Designing an antibody against a PapB/FocB family regulator

A glutamate sits in a loop just past the end of a helix, offering both its charged side chain and its backbone to a binder. It belongs to our target, a PapB/FocB family fimbrial expression transcriptional regulator from Neptuniibacter halophilus. All structures and binding effects here are computed, so they may be mistaken.

The target sequence: MFKKGKTSPEHVALLLEQVPIRAGSQAVRDAATEYMVNGGSQPEIAAKYEVEQASISRLVSRLRELNDWAVNVAKYND

The starting antibody Fv: VH: EVQLQESGPSLVKPSQTLSLTCSVTGDSVTSLQLSWIRKFPGNKLEYMGYITPLGSTSYHPSLKSRISITRDTSKNQHYLQLSSVTTEDTATYYCANLLKGYWGEGTLVTVSA VL: DIVLTQSPATLSVTPGDSVSLSCRASQSVDSYLHWYQQKSHESPRLLIKYASTLMSGIPSRFSGSGSGTDFTLSINSVETEDFGMYFCQQRYDWPLTFGGGTKLEIK

Predicted starting complex, target first:
């Protein structure tokens, strides 16, 4: 289940493996993980991780696209 | 009130590992992003790296092969290790949360034979 | 790395003067530019975040302006407690960098 506050840490980690690691990006990656696993407000999480809220939003959107792609591919494996 | 305090040896010999502790009170290391910054003689500041509330790290590229930032959540402490030091690593070292403006007092580390 | 160039390196003033300190970035940092004060034998203190947002507890005689590459810290009517070093810092791109500082000293 890919949903704010309801996504398992393992699920988020698997999707993040497909996002290129940019230098210094660990804080935004962890912020997006907290958002997907624990929920809460993106502005408060951004302050906690010293990142921009828009960076969290963009990464979450990227993870949703990857998840949707993976769901579609999986239709051909069963 | 959040307080940060650096501690460790003030004198380290070349080629050894510099090890510092940042003790945190008033908040948890799992709720607070921590950075290490150093100030060289001549007032130049260098951002060394951070550790996130989840424990992930990012390091300045020039230090990447020599630096380690870790934590112990049960002691509410962060740690800096810098290996293979030279006299050019002589500086005052700070732990900080930059955007909330929390800084430790700083600790001077001299690297000398 | 983004280089922040602060000028002047030293600024000598009499209490009561109004001053402006410059920070110029080698490329745009948008508004992700912060100002710190460091007095002798003290830790840096965050004055202004995001170019113009004054931190709680900082006197209103301090203000910041600018975006992109050119930023200014202004102090209206300098007080004796304001003497010390001032650093700008960018958080736009990795690695995070500081300017070389401006020393504000008594004339």
């Amino acid at each position: 289940m890919f949903k704010k506050g309801k996504t398992s840490p393992e699920h988020v980690a698997l999707l993040l493996e497909q996002v290129p690691i940019r230098a210094g990006s660990q804080a935004v990656r962890d912020a997006a993980t907290e958002y997907m696993v624990n929920g809460g407000s993106q502005p408060e999480i951004a302050a906690k991780y010293e990142v921009e809220q828009a960076s969290i939003s963009r990464l979450v959107s990227r993870l949703r696209e990857l998840n949707d792609w993976a769901v579609n591919v999986a239709k051909y494996n069963d | 009130e959040v307080q940060l305090q650096e501690s460790g040896p003030s004198l380290v010999k070349p080629s050894q590992t510099l090890s510092l502790t940042c003790s945190v009170t008033g908040d948890s290391v799992t709720s607070l992003q921590l950075s290490w910054i150093r100030k060289f003689p001549g007032n130049k500041l260098e951002y060394m790296g951070y550790i996130t509330p989840l424990g992930s790290t990012s390091y300045h590229p020039s230090l990447k092969s020599r630096i380690s930032i870790t934590r112990d959540t049960s002691k509410n402490q962060h740690y800096l290790q810098l290996s293979s030091v030279t006299t050019e690593d002589t500086a005052t070292y700070y732990c900080a949360n930059l955007l909330k403006g929390y800084w430790g007092e700083g600790t001077l580390v001299t690297v000398s034979a | 790395d983004i280089v922040l160039t602060q000028s002047p390196a030293t600024l000598s003033v009499t209490p009561g003067d109004s001053v402006s300190l410059s920070c110029r970035a080698s490329q745009s940092v948008d508004s992700y530019l912060h100002w710190y004060q460091q007095k002798s034998h003290e830790s840096p203190r965050l004055l202004i975040k995001y170019a113009s947002t004054l931190m709680s507890g900082i006197p209103s005689r301090f203000s910041g302006s600018g975006s992109g590459t050119d930023f200014t810290l202004s102090i209206n009517s300098v007080e004796t407690e304001d003497f010390g070093m001032y650093f700008c810092q960018q958080r736009y791109d990795w690695p995070l960098t500081f300017g070389g500082g401006t020393k504000l000293e008594i004339k």

Numbering runs sequentially along each chain. Antibody residues carry VH or VL, and all others are the target's. That glutamate is Glu50, in a stretch from Ala47 to Glu52, and the rest of the site runs from Arg22 to Thr33. Each trial alters the best design so far, called the parent sequence.

VH Ser58 rests against Gly24, and VL Tyr50 hydrogen-bonds to Glu52. Would changing VH serine 58 to alanine and VL tyrosine 50 to arginine compromise the antibody's predicted hold? Unlikely; the modelled hold tightens, and both changes enter the parent sequence. The alanine only grazes Gly24 and Gln26, while the arginine forms a salt bridge with Glu52. Charge pairing is a plausible reason, though neither change is tested alone.

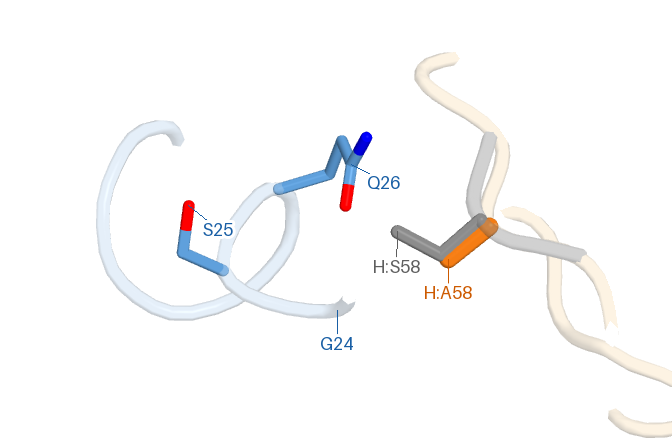
VH serine 58 to alanine beside Gly24, Ser25 and Gln26, with the old side chain gray, the new one orange and target residues blue. The close-ups each come from a single predicted structure, whose polar contacts are dashed; the text counts only contacts that most of the models share.

VH Leu34 has no steady target contact, VH Ala58 has little, and VL Arg50 and VL Arg91 pair with Glu52 and Glu50 respectively. Keep or toss VH leucine 34 to tryptophan, VH alanine 58 to phenylalanine, VL arginine 50 to tyrosine and VL arginine 91 to histidine? Toss; predicted binding worsens sharply. The phenylalanine lies against Ala23 and Gly24, but both salt bridges vanish and the tryptophan finds no lasting contact. Lost charge pairing or added bulk could be responsible.

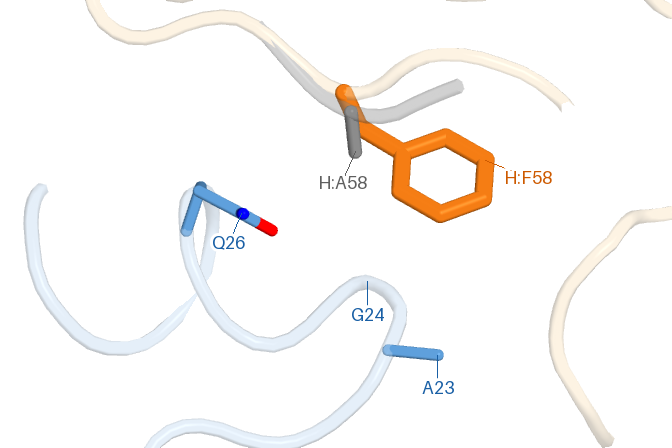
VH alanine 58 to phenylalanine, with Ala23, Gly24 and Gln26.

VH Pro53 nestles against Lys48 and Tyr49. What is VH proline 53 to tryptophan likely to do to binding? Diminish it greatly, the prediction says. The antibody no longer settles into a reliable position on the target. A small, rigid proline probably fits this spot and shapes its loop in a way tryptophan cannot.

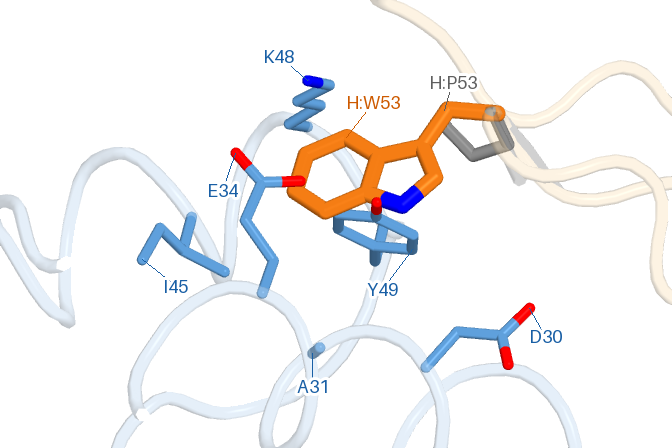
VH proline 53 to tryptophan, laid onto the parent's pose near Asp30, Lys48 and Tyr49.

VH Leu54 touches Asp30 and Tyr49, while VH Ser56 touches Gln26 and hydrogen-bonds to Asp30. VH Asn97 grazes Glu50, and VL Tyr32 leans on Glu52. Would VH leucine 54 to glutamate, VH serine 56 to tyrosine, VH asparagine 97 to glutamate and VL tyrosine 32 to isoleucine together be expected to raise or lower binding? They are predicted to lower it, and by a lot. No convincing bound arrangement emerges. Placing glutamates near Asp30 and Glu50 may cause repulsion, but any of the changes could contribute.

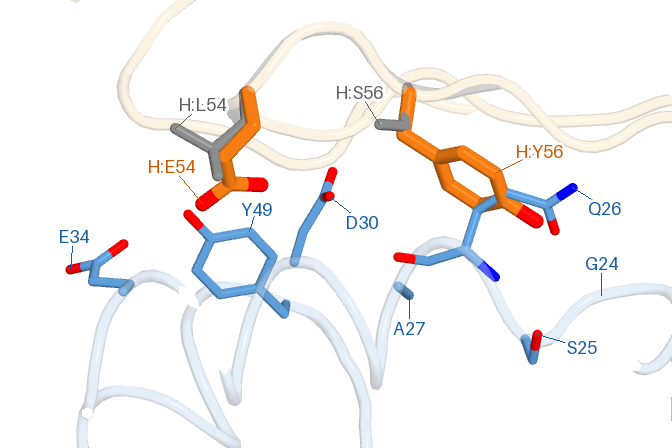
VH serine 56 to tyrosine and VH leucine 54 to glutamate, laid onto the parent's pose near Gln26, Asp30 and Tyr49.

VH Tyr50 hydrogen-bonds to the backbone of Gly24, Gln26 and Ala27, whereas VH Leu32 makes no steady contact. Would VH leucine 32 to isoleucine with VH tyrosine 50 to tryptophan be expected to weaken the hold? Yes, the modelled hold suffers badly, and the antibody's placement becomes uncertain. Suspicion falls on the tryptophan, which is larger and lacks tyrosine's hydroxyl, although the isoleucine cannot be cleared.

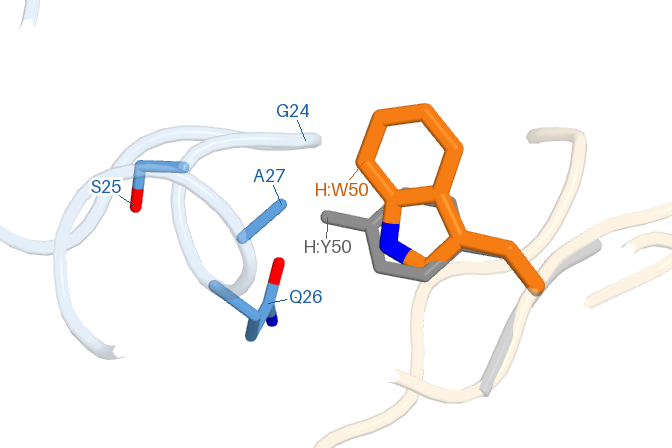
VH tyrosine 50 to tryptophan, with Gly24, Ser25, Gln26 and Ala27.

VH Asn97 sits at the fringe of Glu50. Should we keep or toss VH asparagine 97 to alanine? Keep; predicted binding improves, and the alanine joins the parent sequence. It makes just as little contact with Glu50, so the contacts do not explain the gain. A smaller side chain may help the surrounding loop settle.

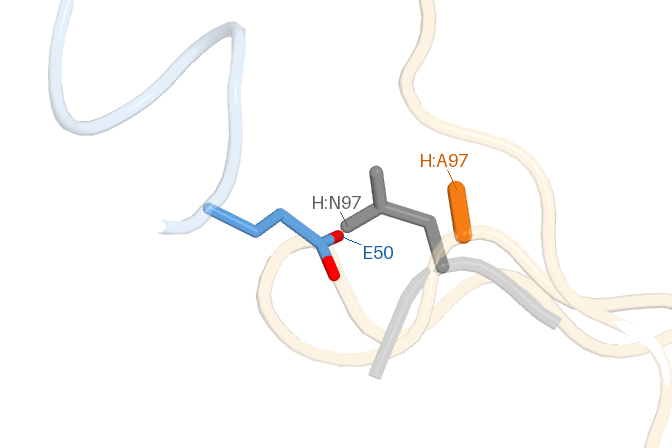
VH asparagine 97 to alanine, with Glu50.

VH Leu32 now brushes Lys48, VH Lys100 brushes Ala47 and Glu50, VH Ser35 has no lasting contact, and VL Tyr32 rests on Glu52. What are VH leucine 32 to phenylalanine, VH serine 35 to asparagine, VH lysine 100 to arginine and VL tyrosine 32 to asparagine likely to do? They are predicted to enhance binding, and all four carry forward.

VH Asn35 hydrogen-bonds to Glu50 and VL Asn32 to Glu52, while the phenylalanine and arginine stay peripheral. Elsewhere, VH Leu54 gains contact with Thr33, and VH Gln33 loses a hydrogen bond to the Tyr49 backbone. Amides are good donors to carboxylates, which may explain the gain, but the credit belongs to the group.

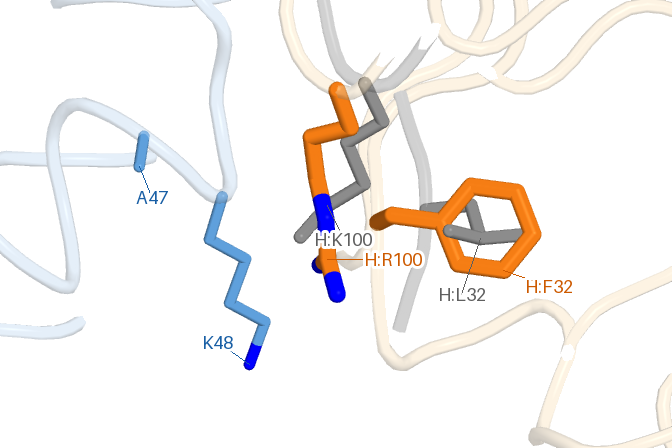
VH lysine 100 to arginine and VH leucine 32 to phenylalanine, with Ala47 and Lys48.

VH Leu99 lies against Glu50 and bonds to it through its own backbone. VL Arg91 pairs with that glutamate's charge and hydrogen-bonds to its backbone. Would VH leucine 99 to valine with VL arginine 91 to tyrosine be expected to raise or lower binding? Neither; predicted binding is about level, so the parent sequence stays. The valine keeps the backbone bond and also touches Ala47, and the tyrosine hydrogen-bonds to Glu52 instead. These contacts may offset the lost salt bridge.

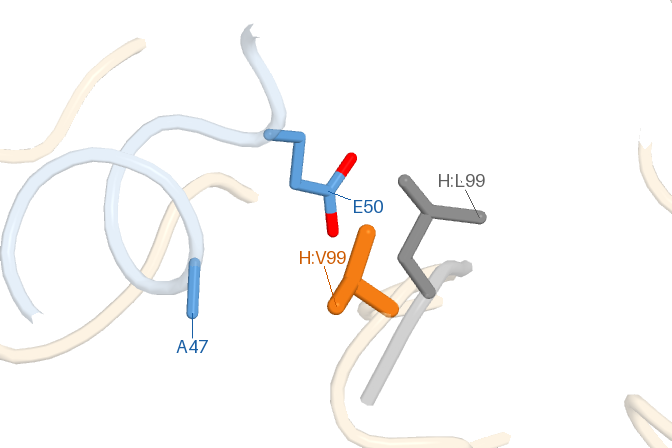
VH leucine 99 to valine, with Ala47 and Glu50.

Besides its backbone hydrogen bonds, VH Tyr50 presses against Gln26 and Ala27. Would VH tyrosine 50 to valine compromise the modelled hold? Yes, the hold is predicted to weaken, and the change is dropped. Valine makes no steady contact, and VH Thr52 loses its packing against Asp30, though VH Gln33 regains its bond to Tyr49. Taken with the tryptophan trial, this suggests that the position needs tyrosine's particular reach and hydroxyl.

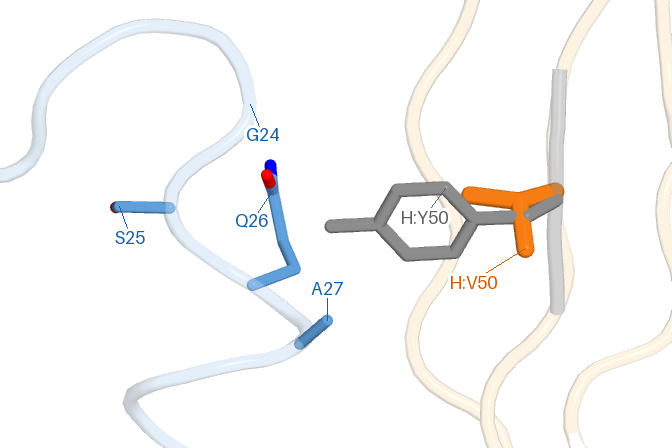
VH tyrosine 50 to valine, with Gly24, Ser25, Gln26 and Ala27.

VH Leu99 meets Glu50 with both side chain and backbone. Is VH leucine 99 to arginine one to keep or toss? Either; computed binding hardly moves, and the parent sequence retains leucine. Arginine preserves the Glu50 contacts, touches Ala47 and hydrogen-bonds to the Val51 backbone. It forms no salt bridge, so perhaps its charge goes largely unused.

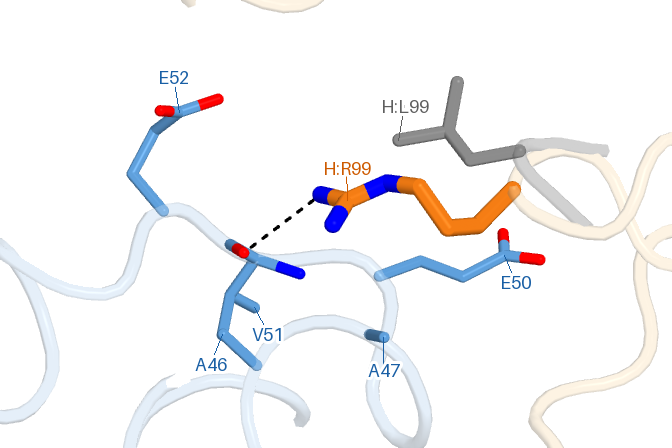
VH leucine 99 to arginine, with Ala47, Glu50, Val51 and Glu52.

VH Ser31 just reaches Lys48. What is VH serine 31 to glutamate likely to do to binding? Next to nothing is predicted, and the serine stays. The glutamate does form a salt bridge with Lys48, but a pair at the edge of an interface may gain little over its interactions with water.

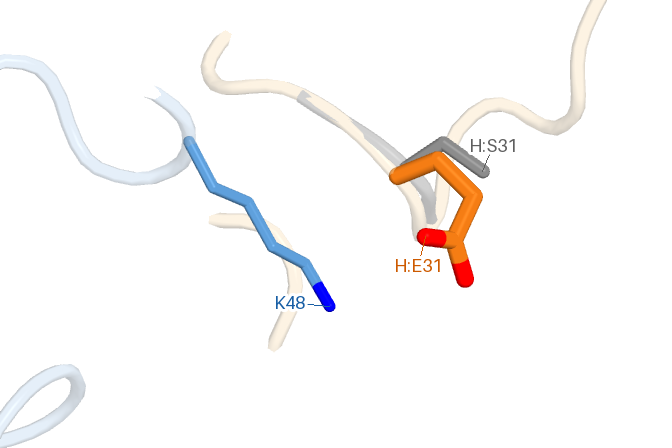
VH serine 31 to glutamate, with Lys48.

VH Pro53 sits against Lys48 and Tyr49, and VH Leu54 spans Asp30, Thr33 and Tyr49. Would VH proline 53 to tyrosine with VH leucine 54 to arginine be predicted to raise or lower binding? The expected result is a steep drop, so both are discarded. The tyrosine keeps proline's partners, but the arginine touches only Asp30, without a salt bridge. The earlier tryptophan result makes replacing proline with an aromatic ring a reasonable suspect, though the arginine may share the blame.

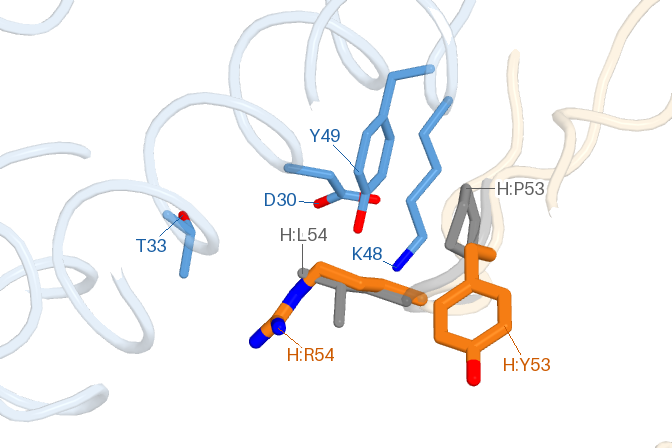
VH leucine 54 to arginine and VH proline 53 to tyrosine, with Asp30, Thr33, Lys48 and Tyr49.

With VH Leu54 covering Asp30, Thr33 and Tyr49, would VH leucine 54 to alanine loosen the computed hold? Unlikely; the predicted hold is much the same, and the parent sequence stands. Alanine, like arginine, touches only Asp30. Losing the other contacts therefore seems insufficient to explain the previous drop.

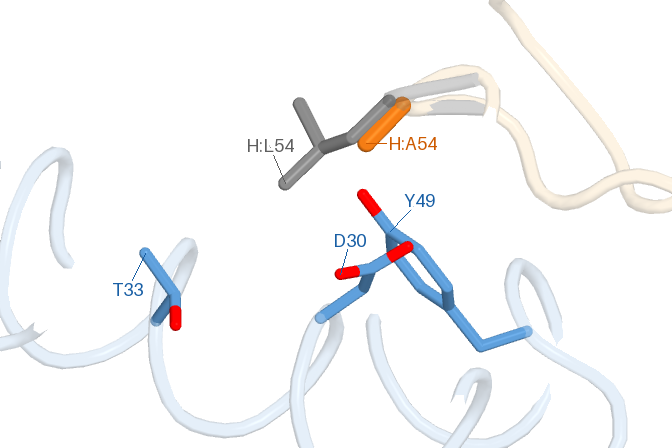
VH leucine 54 to alanine, with Asp30, Thr33 and Tyr49.

VH Leu99 lies alongside Glu50, tied to it by a backbone hydrogen bond. Do we keep or toss VH leucine 99 to isoleucine? Either; modelled binding is essentially unaffected, and leucine remains. Isoleucine touches Ala47 and Glu50 and keeps the bond, as valine and arginine do. The backbone appears to matter more here than the side chain.

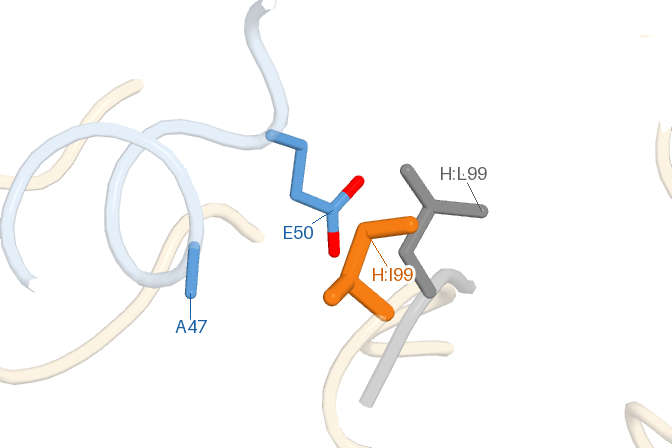
VH leucine 99 to isoleucine, with Ala47 and Glu50.

VH Thr30 makes only glancing contact with Lys48. What is VH threonine 30 to leucine likely to do to binding? Probably nothing much, by the prediction, and it is not adopted. Leucine gets no better purchase on Lys48, presumably because the position is too far out.

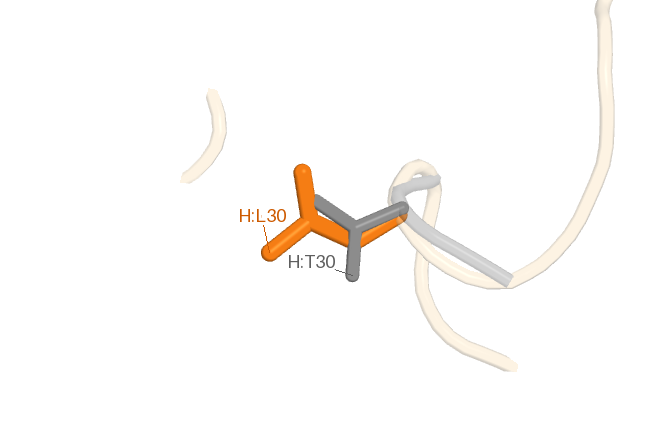
VH threonine 30 to leucine, with no target residue close enough to draw.

The best design overall carries VH Phe32, Asn35, Ala58, Ala97 and Arg100, plus VL Asn32 and Arg50. It has a confidently modelled interface and is predicted to bind far better than the starting antibody.

Its sequence: VH: EVQLQESGPSLVKPSQTLSLTCSVTGDSVTSFQLNWIRKFPGNKLEYMGYITPLGSTAYHPSLKSRISITRDTSKNQHYLQLSSVTTEDTATYYCAALLRGYWGEGTLVTVSA VL: DIVLTQSPATLSVTPGDSVSLSCRASQSVDSNLHWYQQKSHESPRLLIKRASTLMSGIPSRFSGSGSGTDFTLSINSVETEDFGMYFCQQRYDWPLTFGGGTKLEIK

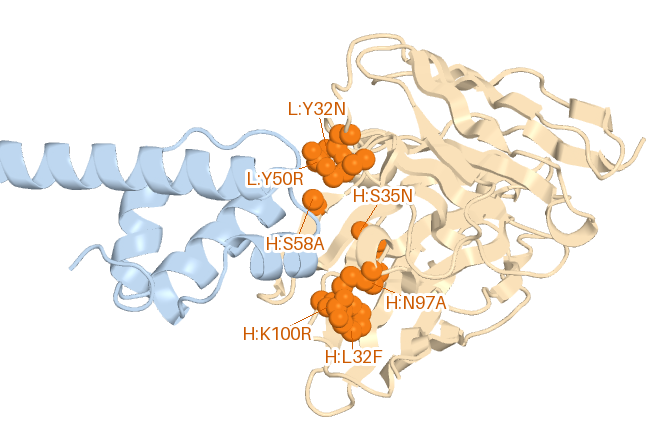
The whole final complex, with the target pale blue, the antibody pale orange and side chains that differ from the start as orange spheres.

For this target, the predictions favor hydrogen-bond donors and positive charge around the two glutamates. Glu50 takes VH Asn35, the backbones of VH Leu98 and VH Leu99, and VL Arg91, where tyrosine passes in combination. Glu52 takes VL Arg50 and VL Asn32. Across the site, the favored arrangement has VH Tyr50 reaching the backbone from Gly24 to Ala27, the small hydroxyl side chains of VH Thr52 and VH Ser56 meeting Asp30, and compact VH Pro53 against Lys48 and Tyr49. VH Gln33 and VL Trp94 also line the interface but are never varied.

There is latitude at VH 30, 31 and 99, and VH 54 can shrink to alanine. The predictions argue against aromatic bulk at VH 53 and against replacing VH Tyr50. Less firmly, since the evidence comes from grouped changes, they discourage adding acids near Asp30 and Glu50 or giving up both VL salt bridges at once.